Side-chain changes in a nanobody designed against Cas2

The target is the CRISPR-associated endoribonuclease Cas2 from Rhabdonatronobacter sediminivivens: MAQRLLHVICYDISASRIRGRVAARLEARGVRVQRSVYELWLTTAQARRLGKELSGMLAPGDSLRIYPLSNRSLDRVQTKGPGLAPRALGDVLLF

The starting nanobody, numbered sequentially along its chain: QVQLVESGGGLVQAGGSLRLSCAASGRTFRTYDMGWFRQAQGKEREFVATIDWFDSSAYYTNSVKGRFTISRDDATNTVYLQMNSLKPEDTAIYYCAAGRPTGPYPGTKPEDYPYWGQGTQVTVSS

Here is the predicted structure of the unmutated complex.
């Protein structure tokens, strides 16, 4: 079974409709760690397929970056400040 | 939060087949690795099969390879375990489990799965 790596997916998308579609696609498959930043455990082949899918949704001037993290690099990630508040789709009981 | 409900267990003769179902409710079923575990009387819960959240790649414990098939239907939020060529040693309570991907490989230990169903009994008579 192919090994997964943690991938950090970052985007800069101008149109709010496109940004919403990209966010919805990533949220269905990963963890949102910042406003336009997601983390997903993917194999290299899965990351390539996802990158192709997302790239097809972008308009001119939009950008997308996908960074694979080695296990050594992952151990060195620092987290500061509070995380994102749970979103309504992920928050069953925060009324 | 994810709720899991198994069905399809029962009594079957050796060599027979059963199909277990696991209905999942809750948010974002497609973001979970799904697994099947089993527990024979007096034994620890053991890994049977897992299916990858992204592309449905499957992994099996050696004793069931070639006989069992795990699958998922994201449209109905259901995971299946097709069990063929059943043997008396397959007798156990079968549990459906769900966990988010958090590491390099799908989990094969119960500790890797925070969400569990109630279990369904499978009894294989000789």
């Amino acid at each position: 079974m192919a090994q997964r790596l943690l991938h950090v997916i970052c985007y800069d998308i101008s149109a709010s409709r496109i940004r919403g579609r990209v966010a919805a696609r990533l949220e269905a498959r990963g963890v949102r760690v910042q406003r336009s930043v997601y983390e997903l455990w993917l194999t290299t082949a899965q990351a390539r397929r996802l990158g192709k899918e997302l790239s097809g949704m972008l308009a001119p001037g939009d950008s997308l970056r996908i960074y694979p993290l080695s296990n050594r690099s992952l151990d060195r990630v620092q987290t500061k400040g509070p995380g994102l508040a749970p979103r309504a789709l992920g928050d069953v009981l925060l009324f | 939060q994810v709720q899991l409900v198994e069905s399809g267990g029962g009594l079957v003769q050796a060599g027979g087949s059963l199909r277990l179902s696991c209905a999942a409710s809750g948010r974002t079923f497609r973001t979970y690795d799904m697994g099947w575990f089993r527990q024979a009387q007096g034994k620890e819960r053991e890994f049977v099969a897992t299916i990858d959240w992204f592309d449905s790649s499957a992994y099996y414990t050696n004793s069931v390879k070639g006989r069992f098939t795990i699958s998922r239907d994201d449209a109905t939020n259901t995971v299946y375990l097709q069990m063929n060529s059943l043997k008396p040693e397959d007798t156990a309570i079968y549990y459906c489990a769900a966990g988010r991907p958090t590491g390099p490989y799908p989990g094969t230990k119960p500790e890797d799965y925070p969400y569990w169903g109630q279990g369904t009994q499978v009894t294989v008579s000789s």

All structures and binding effects here are computed predictions, not measurements.

The starting nanobody is our first template, the design each mutant must beat. Is changing its Thr31 to Ala, in CDR1, a good or bad idea?

Result: Neither, as predicted binding holds steady. Thr31 rests on the target's Ala28, whereas the smaller alanine only grazes Ala28 and Arg29. The binder's Thr28 now settles against Ala28, perhaps making up the loss. The template stays.

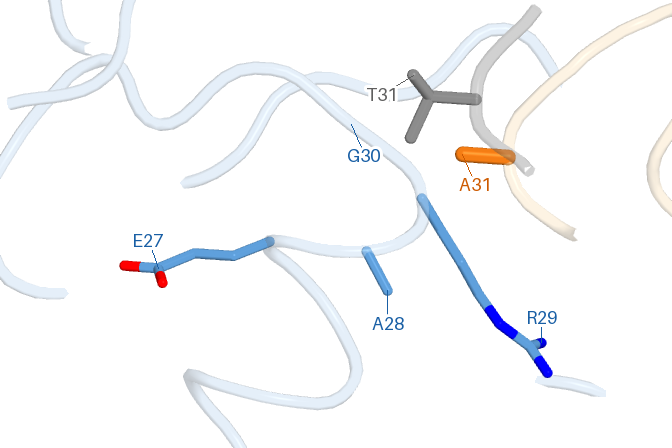
Thr31 to Ala near the target's Ala28 and Arg29, with the old side chain gray, the new one orange and target residues blue. In every panel, a dashed line is a polar contact in that particular model; the text follows the consensus of the predictions, so the two can differ.

Does Tyr105 to Phe, in CDR3, hurt or help binding?

Result: Neither, in the model. The ring still lies against the target's Gln3 and now touches Met1 too. The tyrosine hydroxyl seems dispensable, but the template keeps it.

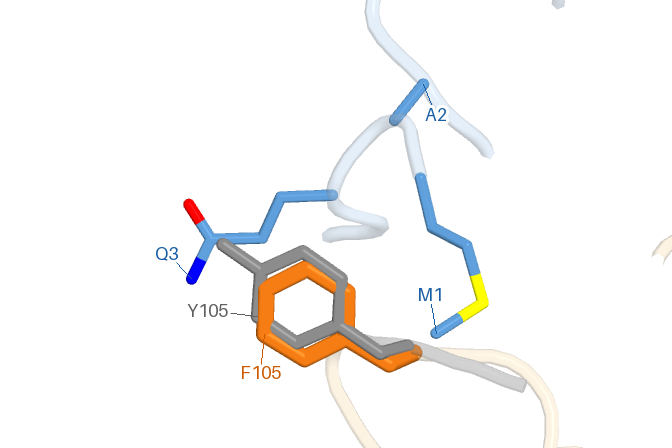
Tyr105 to Phe beside the target's Met1, Ala2 and Gln3.

Could Asp52 to Thr, in CDR2, give the binder a tighter hold?

Result: No, a looser hold is predicted. Asp52 forms a salt bridge with the target's Arg4 and a hydrogen bond with Gln46. Uncharged threonine cannot form that bridge, which probably explains the decline, although the mutant cannot be placed reliably on the target. Asp52 stays.

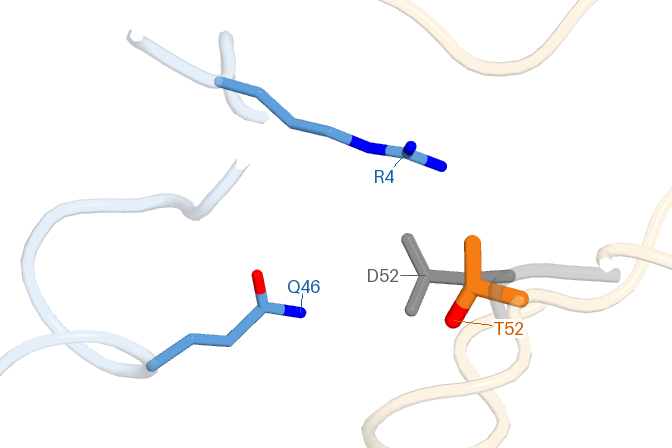
Asp52 to Thr with the target's Arg4 and Gln46.

If we change Gly103 to Trp in CDR3, should we expect an improvement?

Result: No, expect no meaningful change. Glycine only brushes the target's Arg4 and Trp41. The mutant's binding geometry is uncertain, so we cannot say how the bulky ring fits. The template keeps glycine.

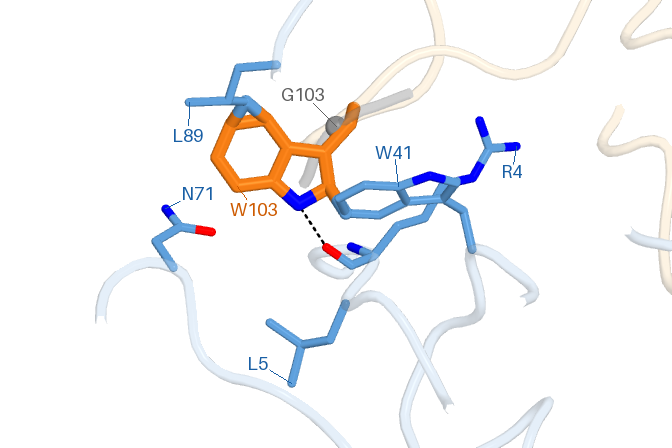
Gly103 to Trp near the target's Arg4, Trp41 and Leu89.

Is Arg30 to Lys, in CDR1, a good idea?

Result: It makes little difference to predicted binding. Neither side chain keeps in contact with the target, and the positive charge is preserved. Arg30 remains.

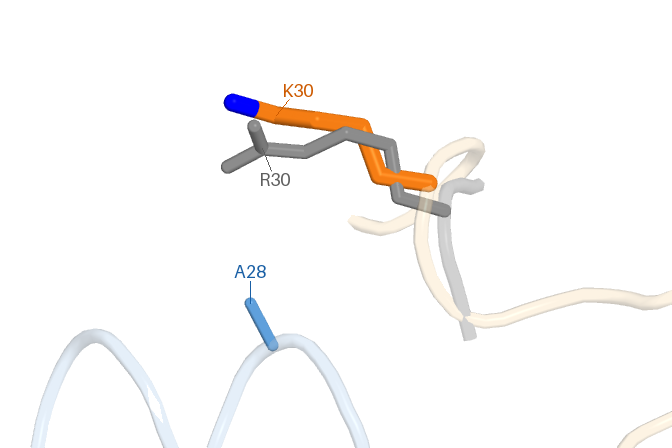
Arg30 to Lys, shown with the target's Ala28.

Does Tyr59 to Ser, in CDR2, help or hurt?

Result: Neither is predicted. Tyrosine leans on the target's Met1, which serine hardly reaches, suggesting that this ring contact contributes little. The template is unchanged.

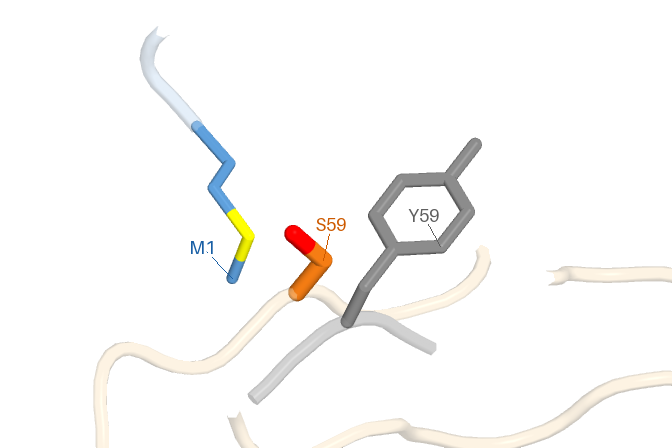
Tyr59 to Ser beside the target's Met1.

Could Thr102 to Tyr, in CDR3, tighten the hold?

Result: No, the modelled hold stays similar. Threonine skims the target's Trp41, and tyrosine, for all its size, only skims Trp41 and Arg4. The change is set aside.

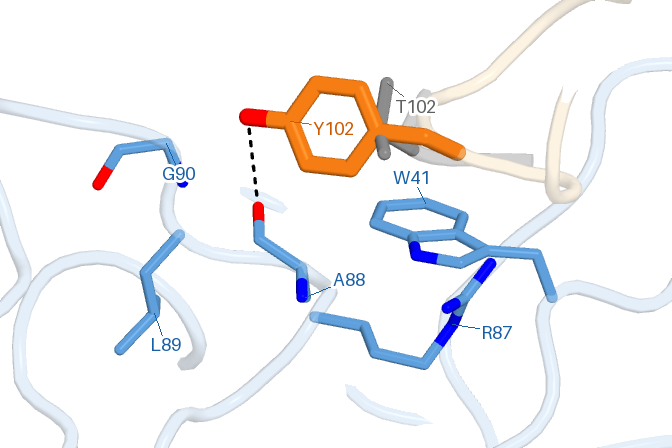
Thr102 to Tyr near the target's Trp41, Arg87 and Leu89.

Should we expect Thr102 to Phe to improve the binder?

Result: No, expect much the same binding. In place of threonine's light touch, phenylalanine nestles against the target's Trp41, Arg87 and Leu89. A nonpolar ring suits tryptophan and leucine, yet the added contact brings no predicted gain. Thr102 stays.

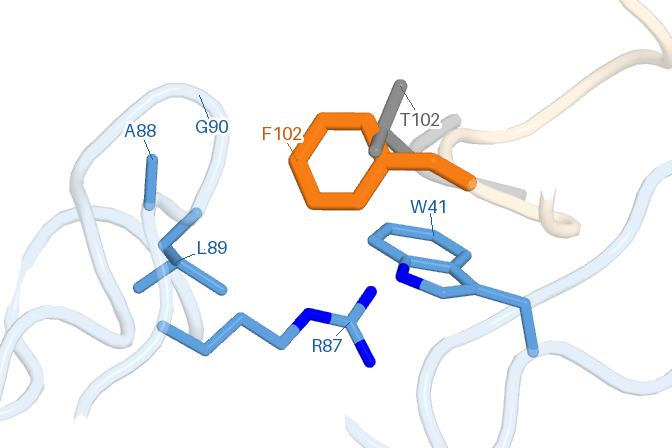
Thr102 to Phe near the target's Trp41, Arg87 and Leu89.

Asp55 to Thr, in CDR2: good idea or bad?

Result: A bad idea in the model, where binding drops. Asp55 lies against a target helix, hydrogen-bonding to Gln46 and forming a salt bridge with Arg49. The mutant's position on the target is uncertain, but losing the charge that pairs with arginine is a likely cause. The template keeps Asp55.

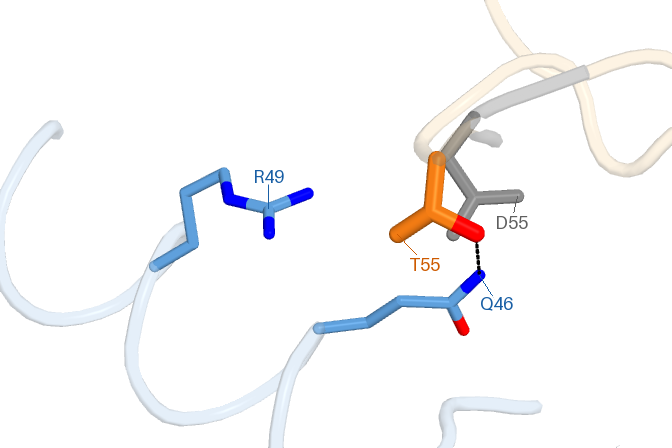
Asp55 to Thr with the target's Gln46 and Arg49.

Does Trp53 to Tyr, in CDR2, hurt or help?

Result: It helps predicted binding. Tryptophan sits against the target's Arg29 and Leu42. Tyrosine keeps Arg29, trades Leu42 for Arg4, and hydrogen-bonds to the backbone of Trp41 in a target strand. That bond may be the advantage, since tyrosine offers a hydroxyl at the tip of its ring. The gain comes even though the binder's Thr31 leaves target Ala28 and its Pro104 leaves target Trp41. This mutant becomes the template.

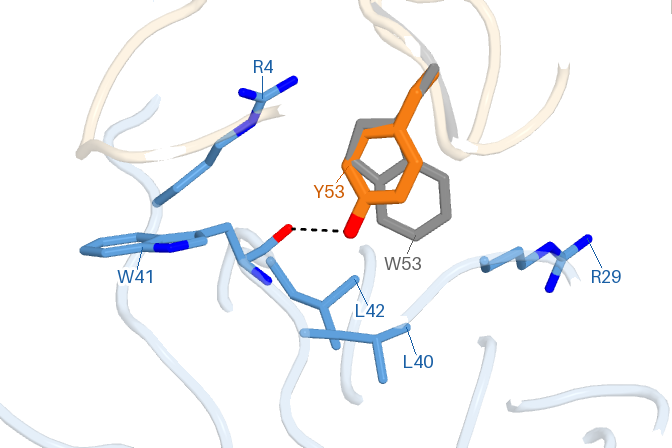
Trp53 to Tyr among the target's Arg4, Arg29, Trp41 and Leu42.

Could Ser57 to Gln, in CDR2, strengthen the hold?

Result: No, a similar hold is predicted. Serine just touches the target's Gln46, and glutamine finds no lasting partner. The binder's Pro104 returns to target Trp41 without evident benefit. The template stands.

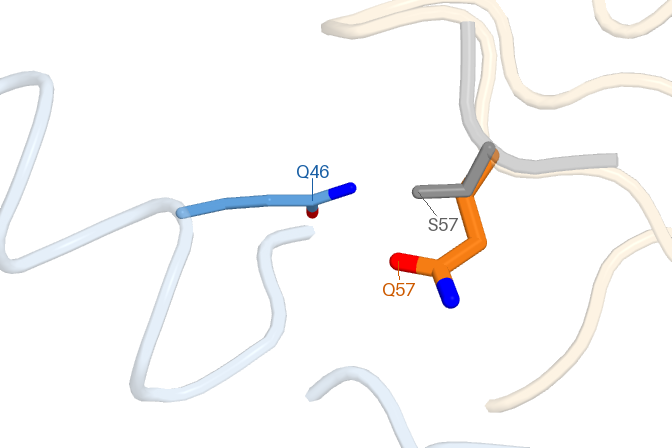
Ser57 to Gln near the target's Gln46.

If we change Ser57 to Gly, should the binder improve?

Result: No, expect little change. Removing the side chain ends the faint contact with the target's Gln46, which apparently matters little. The template keeps serine.

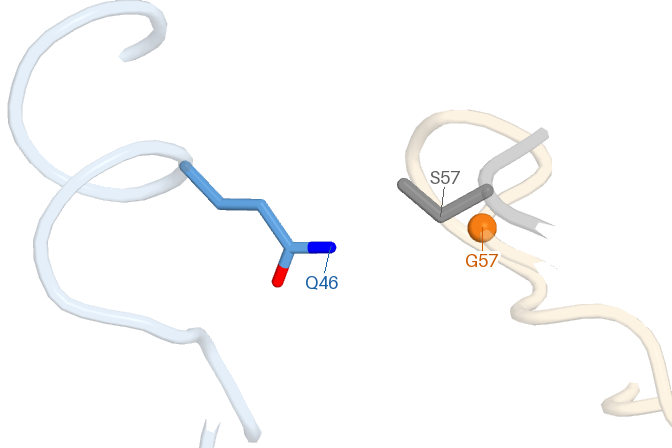
Ser57 to Gly near the target's Gln46.

Is Thr31 to Ala a good or bad idea in the template that carries Tyr53?

Result: A good idea, as predicted affinity rises. Threonine and alanine both rest on the target's Arg29 here, but in the mutant the binder's Arg100, in CDR3, gains a hydrogen bond to the backbone of target Gly30. The smaller side chain may let the loops settle differently. The same change was neutral alongside Trp53, so its value appears to depend on its surroundings. Ala31 joins the template.

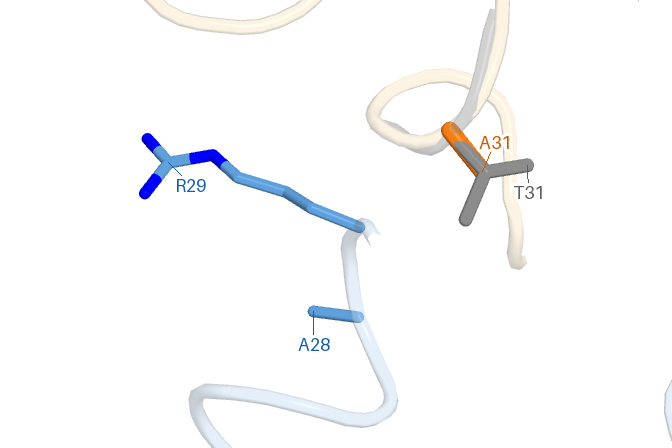
Thr31 to Ala beside the target's Ala28 and Arg29.

Does Tyr105 to Glu help or hurt?

Result: It hurts predicted binding. In this template, Tyr105 lies on the target's Gln3, and its backbone hydrogen-bonds to Arg4. Glutamate holds neither contact and forms no salt bridge with that arginine. Its CDR3 neighbors suffer too: Gly103 loses its backbone hydrogen bond to target Arg4, Pro104 leaves Gln3, and Pro106 leaves Arg4. The binder's Tyr53 and Pro101 gain contact with Arg4, but apparently not enough to offset a loosened loop. Tyr105 stays.

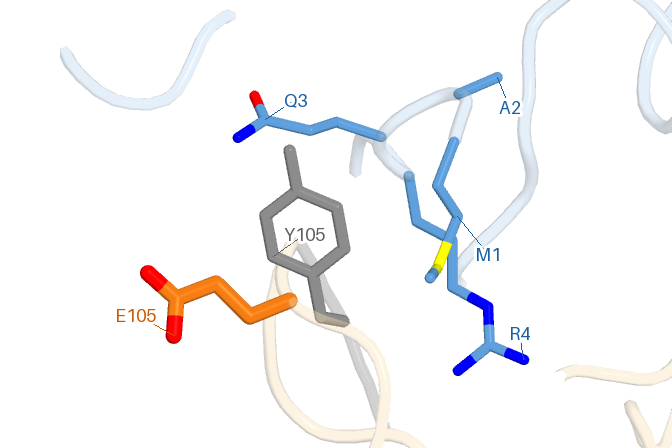
Tyr105 to Glu beside the target's Met1, Gln3 and Arg4.

Could Thr102 to Asn, Gly103 to Gln and Tyr105 to Asn together tighten the hold?

Result: No, the predicted hold is similar, although the binder shifts on the target. Asn102 meets the target's Val31 and makes a backbone hydrogen bond to Trp41, which threonine only brushed. Positions 103 and 105 give up their backbone bonds to target Arg4. Gln103 grazes Arg4 and Trp41, while Asn105 moves from Gln3 to Met1 and Arg4.

Elsewhere, the binder's Tyr53 and Phe54 pick up target Arg4 and Leu40 respectively, and its Asp74 forms a salt bridge with Arg29. Meanwhile the binder's Arg100, Pro101 and Pro104 let go of target Gly30, Trp41 and Gln3. Gains and losses seem to cancel, and the template stands.

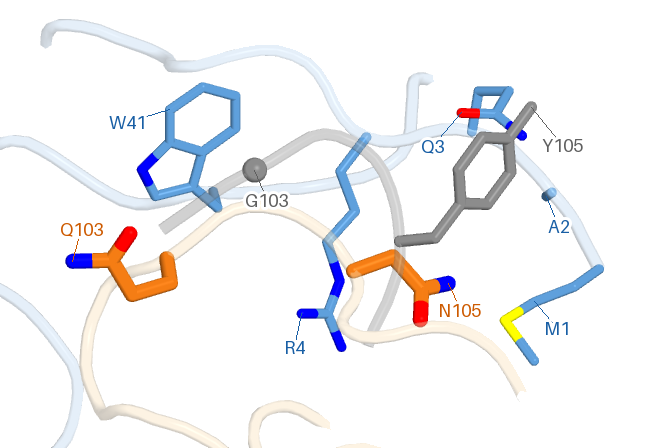
Tyr105 to Asn and Gly103 to Gln near the target's Met1, Gln3, Arg4 and Trp41.

If we combine Thr28 to Gly, Ser57 to Gln and Tyr59 to Arg, should we expect an improvement?

Result: Yes, an improvement is expected. Position 28 in CDR1 has no lasting target contact before or after. In CDR2, Gln57 lies against the target's Met1, where serine only brushed Met1 and Gln46, and Arg59 takes over tyrosine's contact with Met1. Their long side chains may cradle the methionine well. However, Gln57 alone was neutral in an earlier template, and no single change can take the credit. All three enter the template.

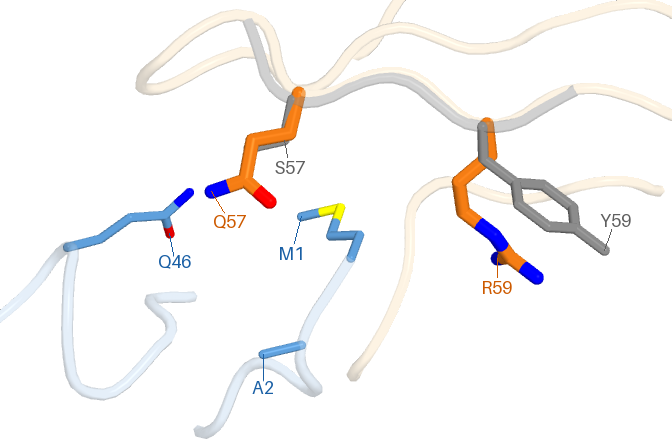
Ser57 to Gln and Tyr59 to Arg near the target's Met1, Ala2 and Gln46.

This template is the best design overall, with a confidently modelled interface and far better predicted binding than the start. It carries Gly28, Ala31, Tyr53, Gln57 and Arg59: QVQLVESGGGLVQAGGSLRLSCAASGRGFRAYDMGWFRQAQGKEREFVATIDYFDSQARYTNSVKGRFTISRDDATNTVYLQMNSLKPEDTAIYYCAAGRPTGPYPGTKPEDYPYWGQGTQVTVSS

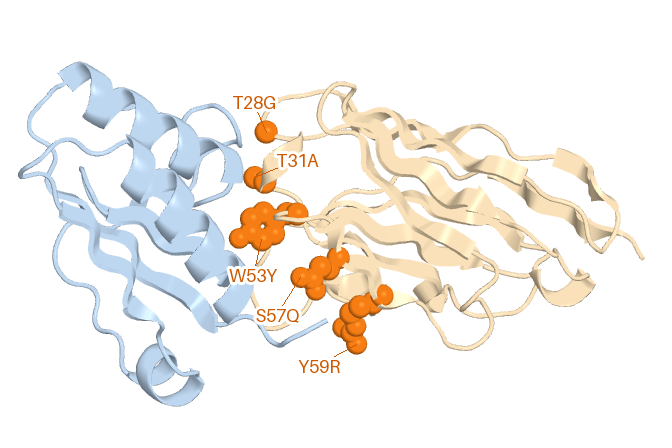
The final complex, with the target pale blue, the binder pale orange and side chains that differ from the start as orange spheres.

What does this target want from a binder? The predictions favor acidic side chains facing its Arg4 and Arg49, supplied by the binder's Asp33, Asp52 and Asp55. They favor tyrosine at binder position 53, bonding to the target's Trp41 backbone, and in that setting a small alanine at 31. The binder's Phe54, never changed, provides a nonpolar ring against target Leu42 and Leu50. Long side chains at 57 and 59 suit the target's Met1, at least in combination with Gly28.

In CDR3, the predictions favor keeping the backbone bonds from binder residues 103 to 105 to the target's Arg4. An uncharged ring at 105 suits target Gln3, though asparagine is tolerated when its neighbors change too. They argue against threonine at binder positions 52 or 55 and glutamate at 105, and show no reward for extra bulk at 102 or 103.